The target is the UPF0102 protein CVU05_05575 from Bacteroidota.

Target sequence: MNRNKITGDNGENMAIDYLKNKGYEIRFSNWRTGHLEVDIIAEKDGILCFIEVKTRHSDDGIYEEDVLSDQKKERLIEAAEIFIDEKNIKNEIRFDLIFIILQNRIQKIRHIEDAFTHDIL

Starting binder sequence: EDEFRDEIDKLMKKITKLFKKIEKLLKKLDDEGKELREEAKELKKKFKKIEKAAKKSDSSSPIDKKTIHKKLKKIKRELQRIFLKARHRARKR

Backbone model:
């Protein structure tokens, strides 16, 4: 019992392990500035990635239910603005999505690199 | 193959729009935007070279579309940092 919800194995931990195995350096997890939050900030090959993690228990309908709204994209972009200024970042910037799919005994990870670009229209 | 060509065209259009928006934003910053304007200017020179290579037809040396695609994605990622930094500075005013 120690217990289904105490495993500590949430989608973000799985995403972090995946990223490390792919050669990413994890700079921050759950980075916050004011009311804004970034799930994972990681770096590989000089590219600094701002990553949103979404966990699902089914693989069906993933594209419709898991698409970030424009409002959620803007919040992530705003958080990145603050991070870039505060840390005086000189890196190339990328926004990624990681989907963690937990279906019965199968764990799938979909990493969508460059999932969106900021919209300034 | 054809997928790379379509992606290259879309990416060049996206980057062109981004440069226009960045230049407008940097114009508002005056002296505060000087460093970012120089970065954007240098990046635009790189983009124009890549754009010319991507539009070259067929006669001399073949253009590796995969390489062009990678270079354009890099330009976009660099431009994204400049834009975000400029937008942040404009909002702090």
């Amino acid at each position: 019992m120690n217990r289904n919800k105490i495993t500590g194995d949430n989608g973000e931990n799985m995403a972090i392990d995946y990223l490390k195995n792919k050669g990413y350096e994890i700079r921050f997890s759950n980075w916050r500035t004011g009311h804004l939050e970034v799930d994972i900030i990681a770096e590989k090959d000089g590219i600094l990635c701002f990553i949103e993690v979404k966990t699902r228990h089914s693989d069906d309908g993933i594209y419709e239910e898991d698409v970030l709204s424009d409002q959620k994209k803007e919040r992530l972009i705003e958080a990145a603005e603050i991070f870039i200024d505060e840390k005086n970042i000189k890196n190339e910037i990328r926004f990624d999505l990681i989907f963690i799919i937990l279906q019965n005994r199968i764990q799938k990870i979909r990493h969508i690199e460059d999932a969106f670009t900021h919209d300034i229209l | 193959e054809d997928e790379f060509r379509d992606e290259i065209d879309k990416l060049m259009k996206k980057i062109t729009k981004l440069f226009k928006k960045i230049e407008k934003l940097l114009k508002k910053l005056d002296d505060e935007g000087k460093e970012l304007r120089e970065e954007a200017k240098e990046l635009k020179k790189k983009f124009k070279k890549i754009e010319k290579a991507a539009k070259k037809s067929d006669s001399s040396s073949p253009i590796d579309k995969k390489t062009i695609h990678k270079k354009l994605k890099k330009i976009k990622r660099e431009l994204q940092r400049i834009f975000l930094k400029a937008r942040h500075r404009a909002r702090k005013r």

All structures and outcomes here are computational predictions, and none has been tested experimentally.

## Position 74, arginine

The first variant puts arginine in place of Lys74, a residue on the binder's third helix that packs against the target's Glu92 and forms a salt bridge with it. The result is a poorer predicted binder. Arginine keeps both interactions, and the binder's Arg81 even gains contacts, so the interface offers no clear explanation.

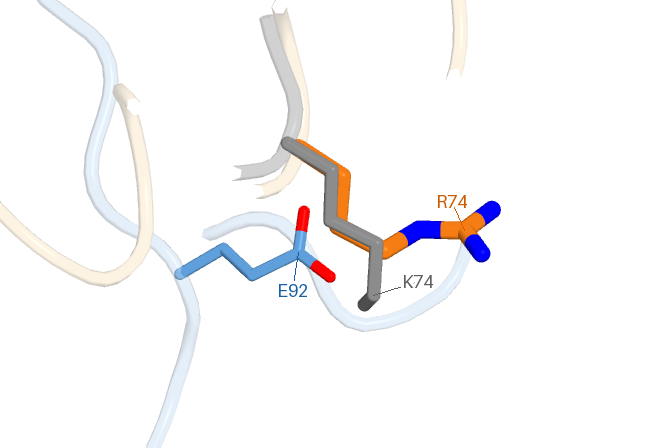
Arginine in place of Lys74 beside Glu92, with the old side chain gray, the new one orange and target residues blue. Throughout, dashed lines are the polar contacts of just the one model drawn; some don't hold up in repeat predictions, and the text doesn't count them.

## Position 84, histidine

Further along that helix, histidine goes in place of Leu84, which rests against the target's Glu81, Ile84 and Phe95. This is a far poorer predicted binder, with no reliable docking arrangement. A polar ring probably suits this largely hydrophobic patch badly.

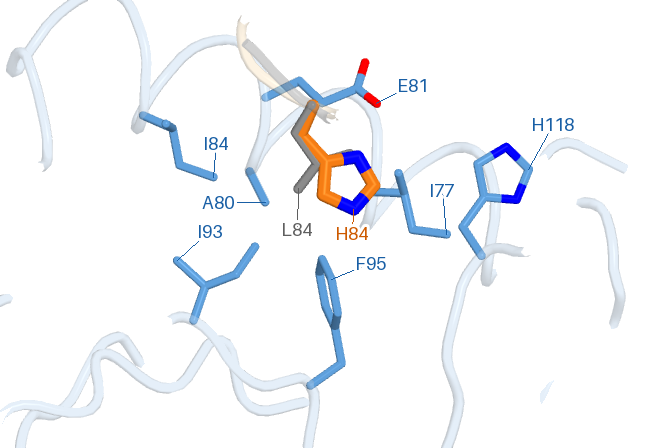
Histidine in place of Leu84, with target residues including Glu81, Ile84 and Phe95.

## Position 88, arginine

The binder's His88 touches the target's Ile82 and hydrogen bonds to Asp85. With arginine in place of His88, the design is a better predicted binder and becomes the parent sequence. The Ile82 contact goes, but the link to Asp85 is now a salt bridge. A dependable positive charge likely serves this acidic helix better than a mostly neutral histidine.

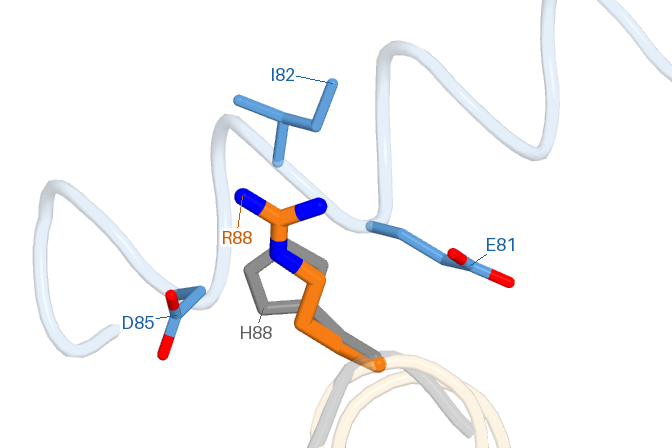
Arginine in place of His88, near the target's Glu81, Ile82 and Asp85.

## Position 84, proline

Next comes proline in place of Leu84, the binder residue seated on the target's Glu81, Ile84 and Phe95. The variant is a much poorer predicted binder, and its placement on the target is uncertain. Proline lacks leucine's reach and a backbone NH, so it may disrupt both the packing and the helix.

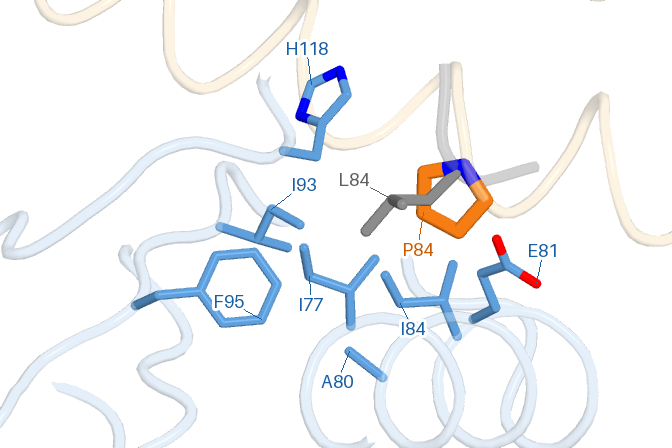
Proline in place of Leu84, laid onto the parent's pose near the target's Glu81, Ile84 and Phe95.

## Position 81, lysine

The binder's Arg81 lies against the target's Lys90 and Ile93 and hydrogen bonds to the Lys90 backbone. Lysine in place of Arg81 gives a poorer predicted binder. Only the Ile93 contact remains, and the binder's Glu35, on the second helix, loses its salt bridge to Lys90. Arginine's longer reach and broad tip may help it engage this loop.

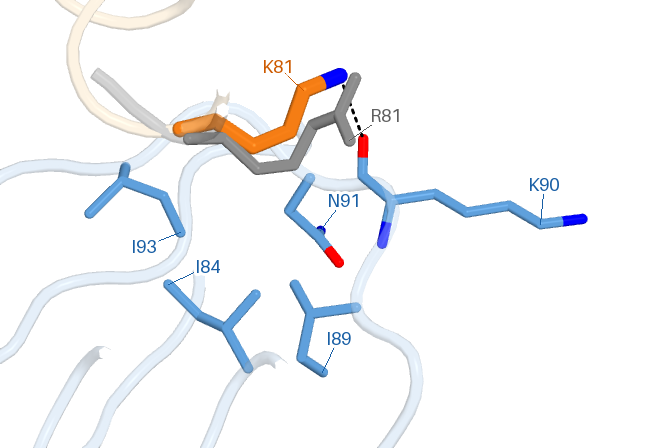
Lysine in place of Arg81, beside the target's Ile89, Lys90, Asn91 and Ile93.

## Position 77, tryptophan

Here we have tryptophan in place of Arg77. This binder arginine lies across the target's Ile47, Glu92, Ile93 and Arg94, with a salt bridge to Glu92 and a backbone-to-backbone hydrogen bond to Ile93. The variant is a comparable predicted binder, and the parent sequence stays. Tryptophan keeps the packing and backbone bond and adds a hydrogen bond to the target's Asp114, which may offset the lost salt bridge.

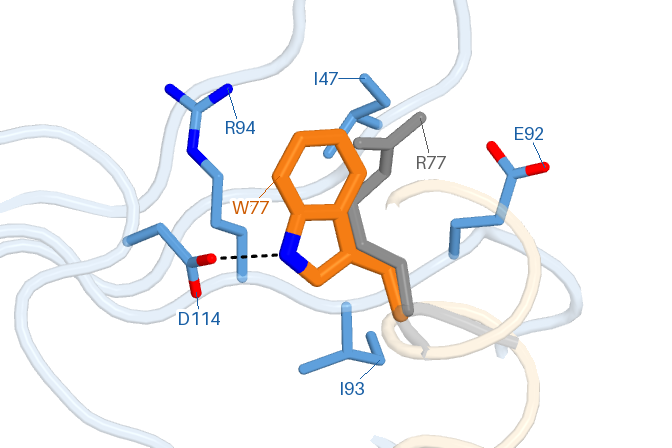
Tryptophan in place of Arg77, with the target's Ile47, Glu92, Ile93, Arg94 and Asp114.

## Position 81, glutamate

Glutamate in place of Arg81 reverses the charge of the binder residue touching the target's Lys90 and Ile93. It makes a far poorer predicted binder, for which no trustworthy pose emerges. Although the target's Lys90 might seem to invite an acid, glutamate's side chain cannot donate a hydrogen bond to its backbone and may be repelled by the target's Glu92.

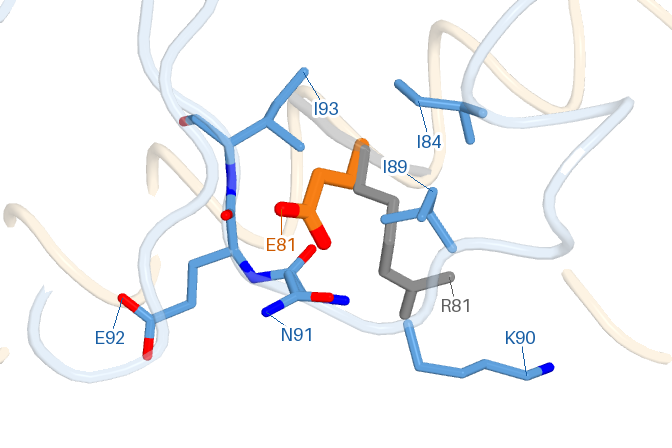
Glutamate in place of Arg81, laid onto the parent's pose near the target's Lys90, Glu92 and Ile93.

## Position 77, leucine

This swap puts leucine in place of Arg77, which spans the target's Ile47 and the Glu92 to Arg94 strand. The variant is a poorer predicted binder. Packing and the backbone bond survive, but the Glu92 salt bridge goes, as do the binder's polar links to the target's Lys90. Unlike tryptophan, leucine brings no new polar contact, which may account for the difference.

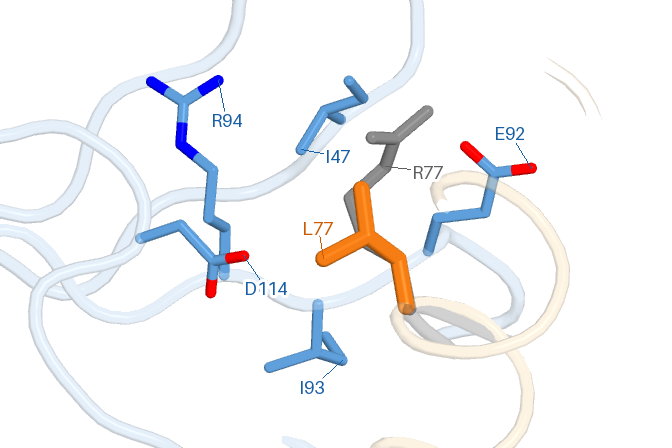
Leucine in place of Arg77, with the target's Ile47, Glu92, Ile93, Arg94 and Asp114.

## Position 83, glutamate

In the parent sequence, Phe83 leans on His118 and Ile120 in the target's C-terminal loop. Glutamate in place of Phe83 yields a much poorer predicted binder. It hydrogen bonds to His118 but leaves Ile120, and the binder's Arg77 and Gln80 lose hydrogen bonds to the target backbone. A charged group where a nonpolar ring sat may unsettle the helix's seating.

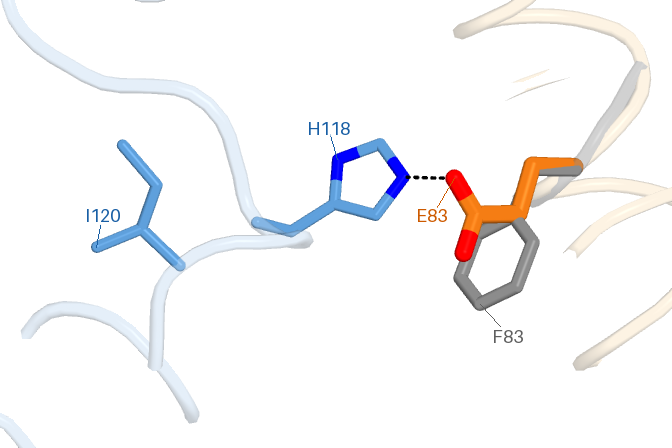
Glutamate in place of Phe83, beside the target's His118 and Ile120.

## Position 14, glutamate

On the binder's first helix, glutamate goes in place of Lys14, which only grazes the target's Thr117. The variant is neither a better nor a poorer predicted binder, and the swap is not kept. Glutamate makes equally little contact, so charge seems unimportant at this edge.

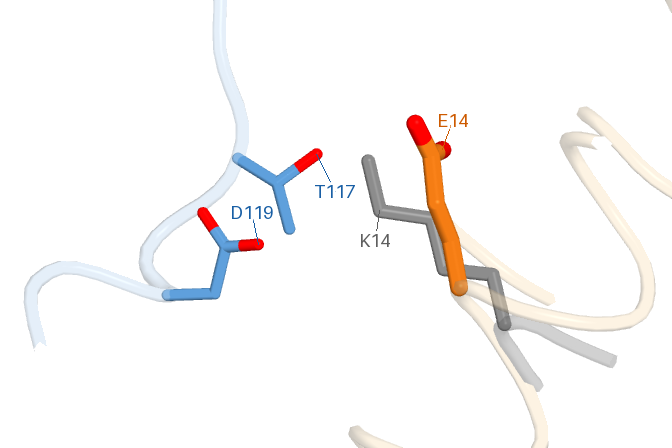
Glutamate in place of Lys14, near the target's Thr117 and Asp119.

## Position 83, glutamine

With glutamine in place of Phe83, a neutral amide replaces the binder ring that meets the target's His118 and Ile120. This is a poorer predicted binder, though less markedly than with glutamate. Glutamine touches only His118, whose backbone loses its hydrogen bond from the binder's Gln80. Together the two swaps suggest that polarity is costly here, and negative charge more so.

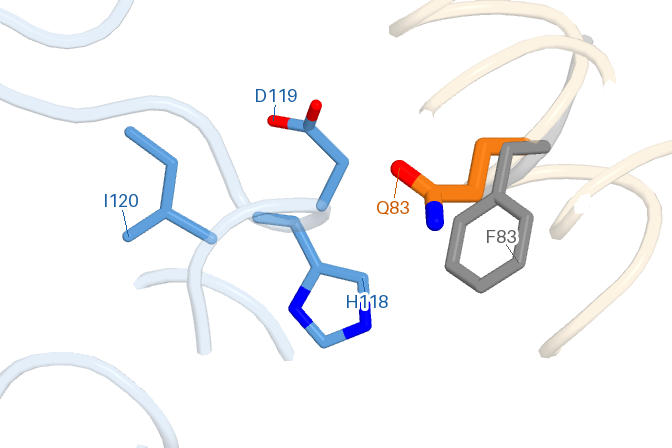
Glutamine in place of Phe83, with the target's His118, Asp119 and Ile120.

## Position 80, leucine

The binder's Gln80 hydrogen bonds to the target's Ile93 backbone and to both the backbone and side chain of His118, while packing on Phe95, Thr117 and His118. Leucine in place of Gln80 makes a better predicted binder and is carried into the parent sequence alongside Arg88. Those hydrogen bonds vanish, and leucine nestles against the target's Ile93, Phe95 and Ile120. Covering this hydrophobic cluster is probably worth more than bonds that an amide could also make with water.

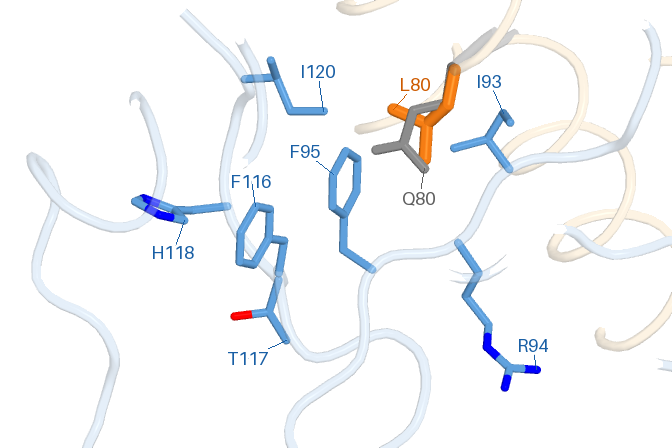
Leucine in place of Gln80, among target residues including Ile93, Phe95, His118 and Ile120.

## Position 14, histidine

The binder's Lys14 now touches the target's Thr117 and hydrogen bonds to its backbone. Histidine in place of Lys14 gives an about equally good predicted binder, leaving the parent sequence unchanged. It keeps both interactions and adds contact with the target's His118, again suggesting a tolerant position.

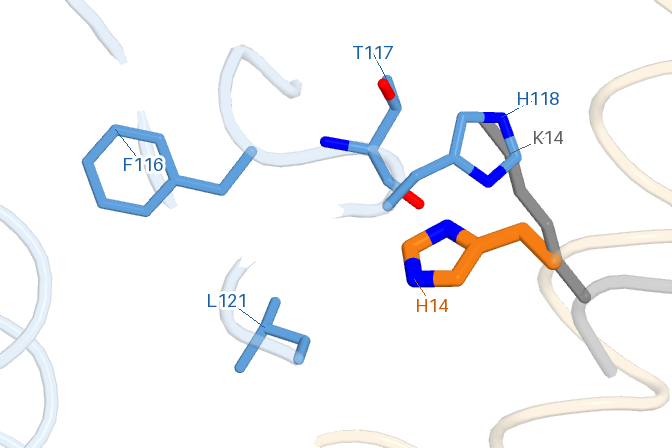
Histidine in place of Lys14, with the target's Phe116, Thr117, His118 and Leu121.

## Position 77, lysine

Lysine in place of Arg77 preserves the charge of the binder residue that covers the target's Ile47 and Glu92 to Arg94 and pairs with Glu92. The variant is a far poorer predicted binder. The backbone bond to Ile93 holds, but the salt bridge and the Arg94 contact disappear. Given the tryptophan and leucine results, a broad, flat group able to hydrogen bond seems to matter more than charge alone.

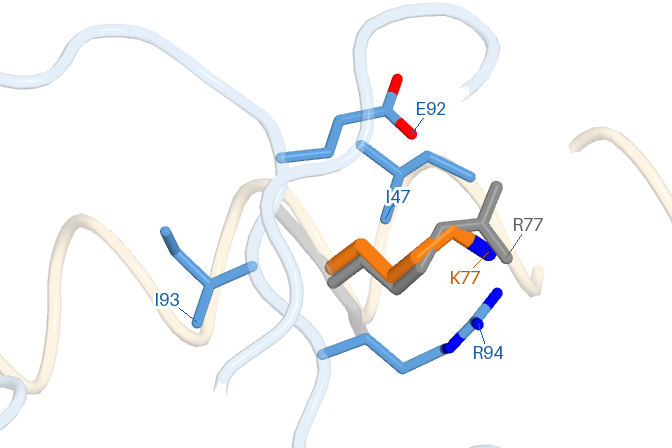
Lysine in place of Arg77, against the target's Ile47, Glu92, Ile93 and Arg94.

## Position 84, isoleucine

Now isoleucine goes in place of Leu84, still packed on the target's Glu81, Ile84 and Phe95. The design is a much poorer predicted binder. Isoleucine touches the same residues, yet the binder's Arg77 loses its packing and backbone bond with the target's Ile93. Branching close to the backbone may shift the helix, implying that shape counts here as well as hydrophobicity.

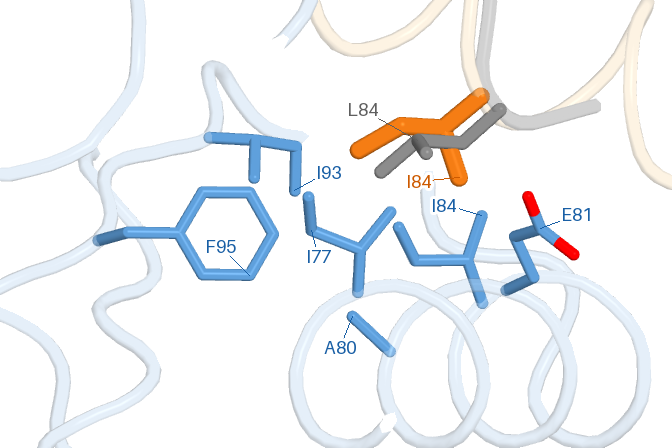
Isoleucine in place of Leu84, with target residues including Glu81, Ile84, Ile93 and Phe95.

## Position 87, histidine

The binder's Arg87 forms salt bridges with the target's Glu74 and Glu81. Putting histidine in place of Arg87 produces a poorer predicted binder. Histidine hydrogen bonds to Glu81 but misses Glu74, which also loses its salt bridge to the binder's Arg91. Length and positive charge both appear useful for spanning these acids.

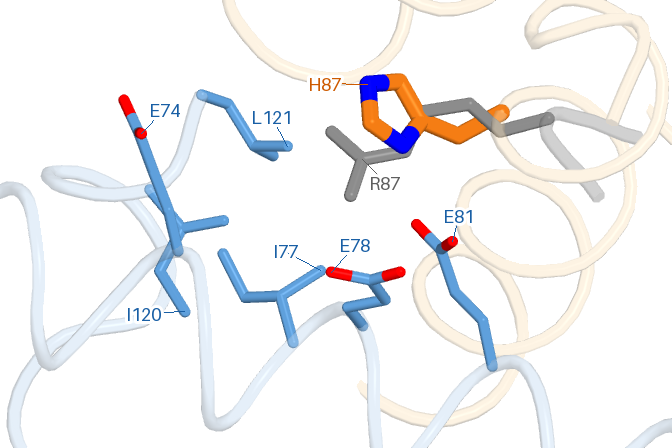
Histidine in place of Arg87, with target residues including Glu74, Glu78 and Glu81.

## What this target wants

The best design carries arginine in place of His88 and leucine in place of Gln80. It is a far better predicted binder than the start, with a confidently modelled interface.

Final binder sequence: EDEFRDEIDKLMKKITKLFKKIEKLLKKLDDEGKELREEAKELKKKFKKIEKAAKKSDSSSPIDKKTIHKKLKKIKRELLRIFLKARRRARKR

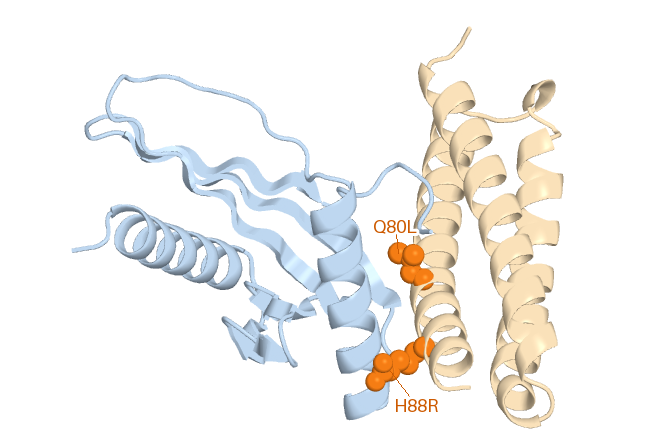
The final complex, with the target pale blue, the binder pale orange and the side chains that differ from the start as orange spheres.

The binder's third helix carries most of the interface. At its center, the predictions favor leucines at 80 and 84, covering the target's Ile84, Ile93, Phe95 and Ile120. Toward its end they favor long, positive side chains: Arg87, Arg88, Arg91 and Lys92 meet the target's Glu74, Glu81 and Asp85, although only the first two positions were varied.

Along the target's Lys90 to Arg94 stretch, the predictions prefer lysine at binder position 74, arginine or tryptophan at 77, and arginine at 81. They also favor keeping Phe83, though it is not among the final model's main contacts, while position 14 is tolerant.

They disfavor histidine, proline or isoleucine at 84, polar residues at 83, glutamate at 81, leucine at 77 and histidine at 87. Even exchanging lysine and arginine at 74, 77 or 81 lowers predicted binding, so side-chain shape deserves as much attention as charge.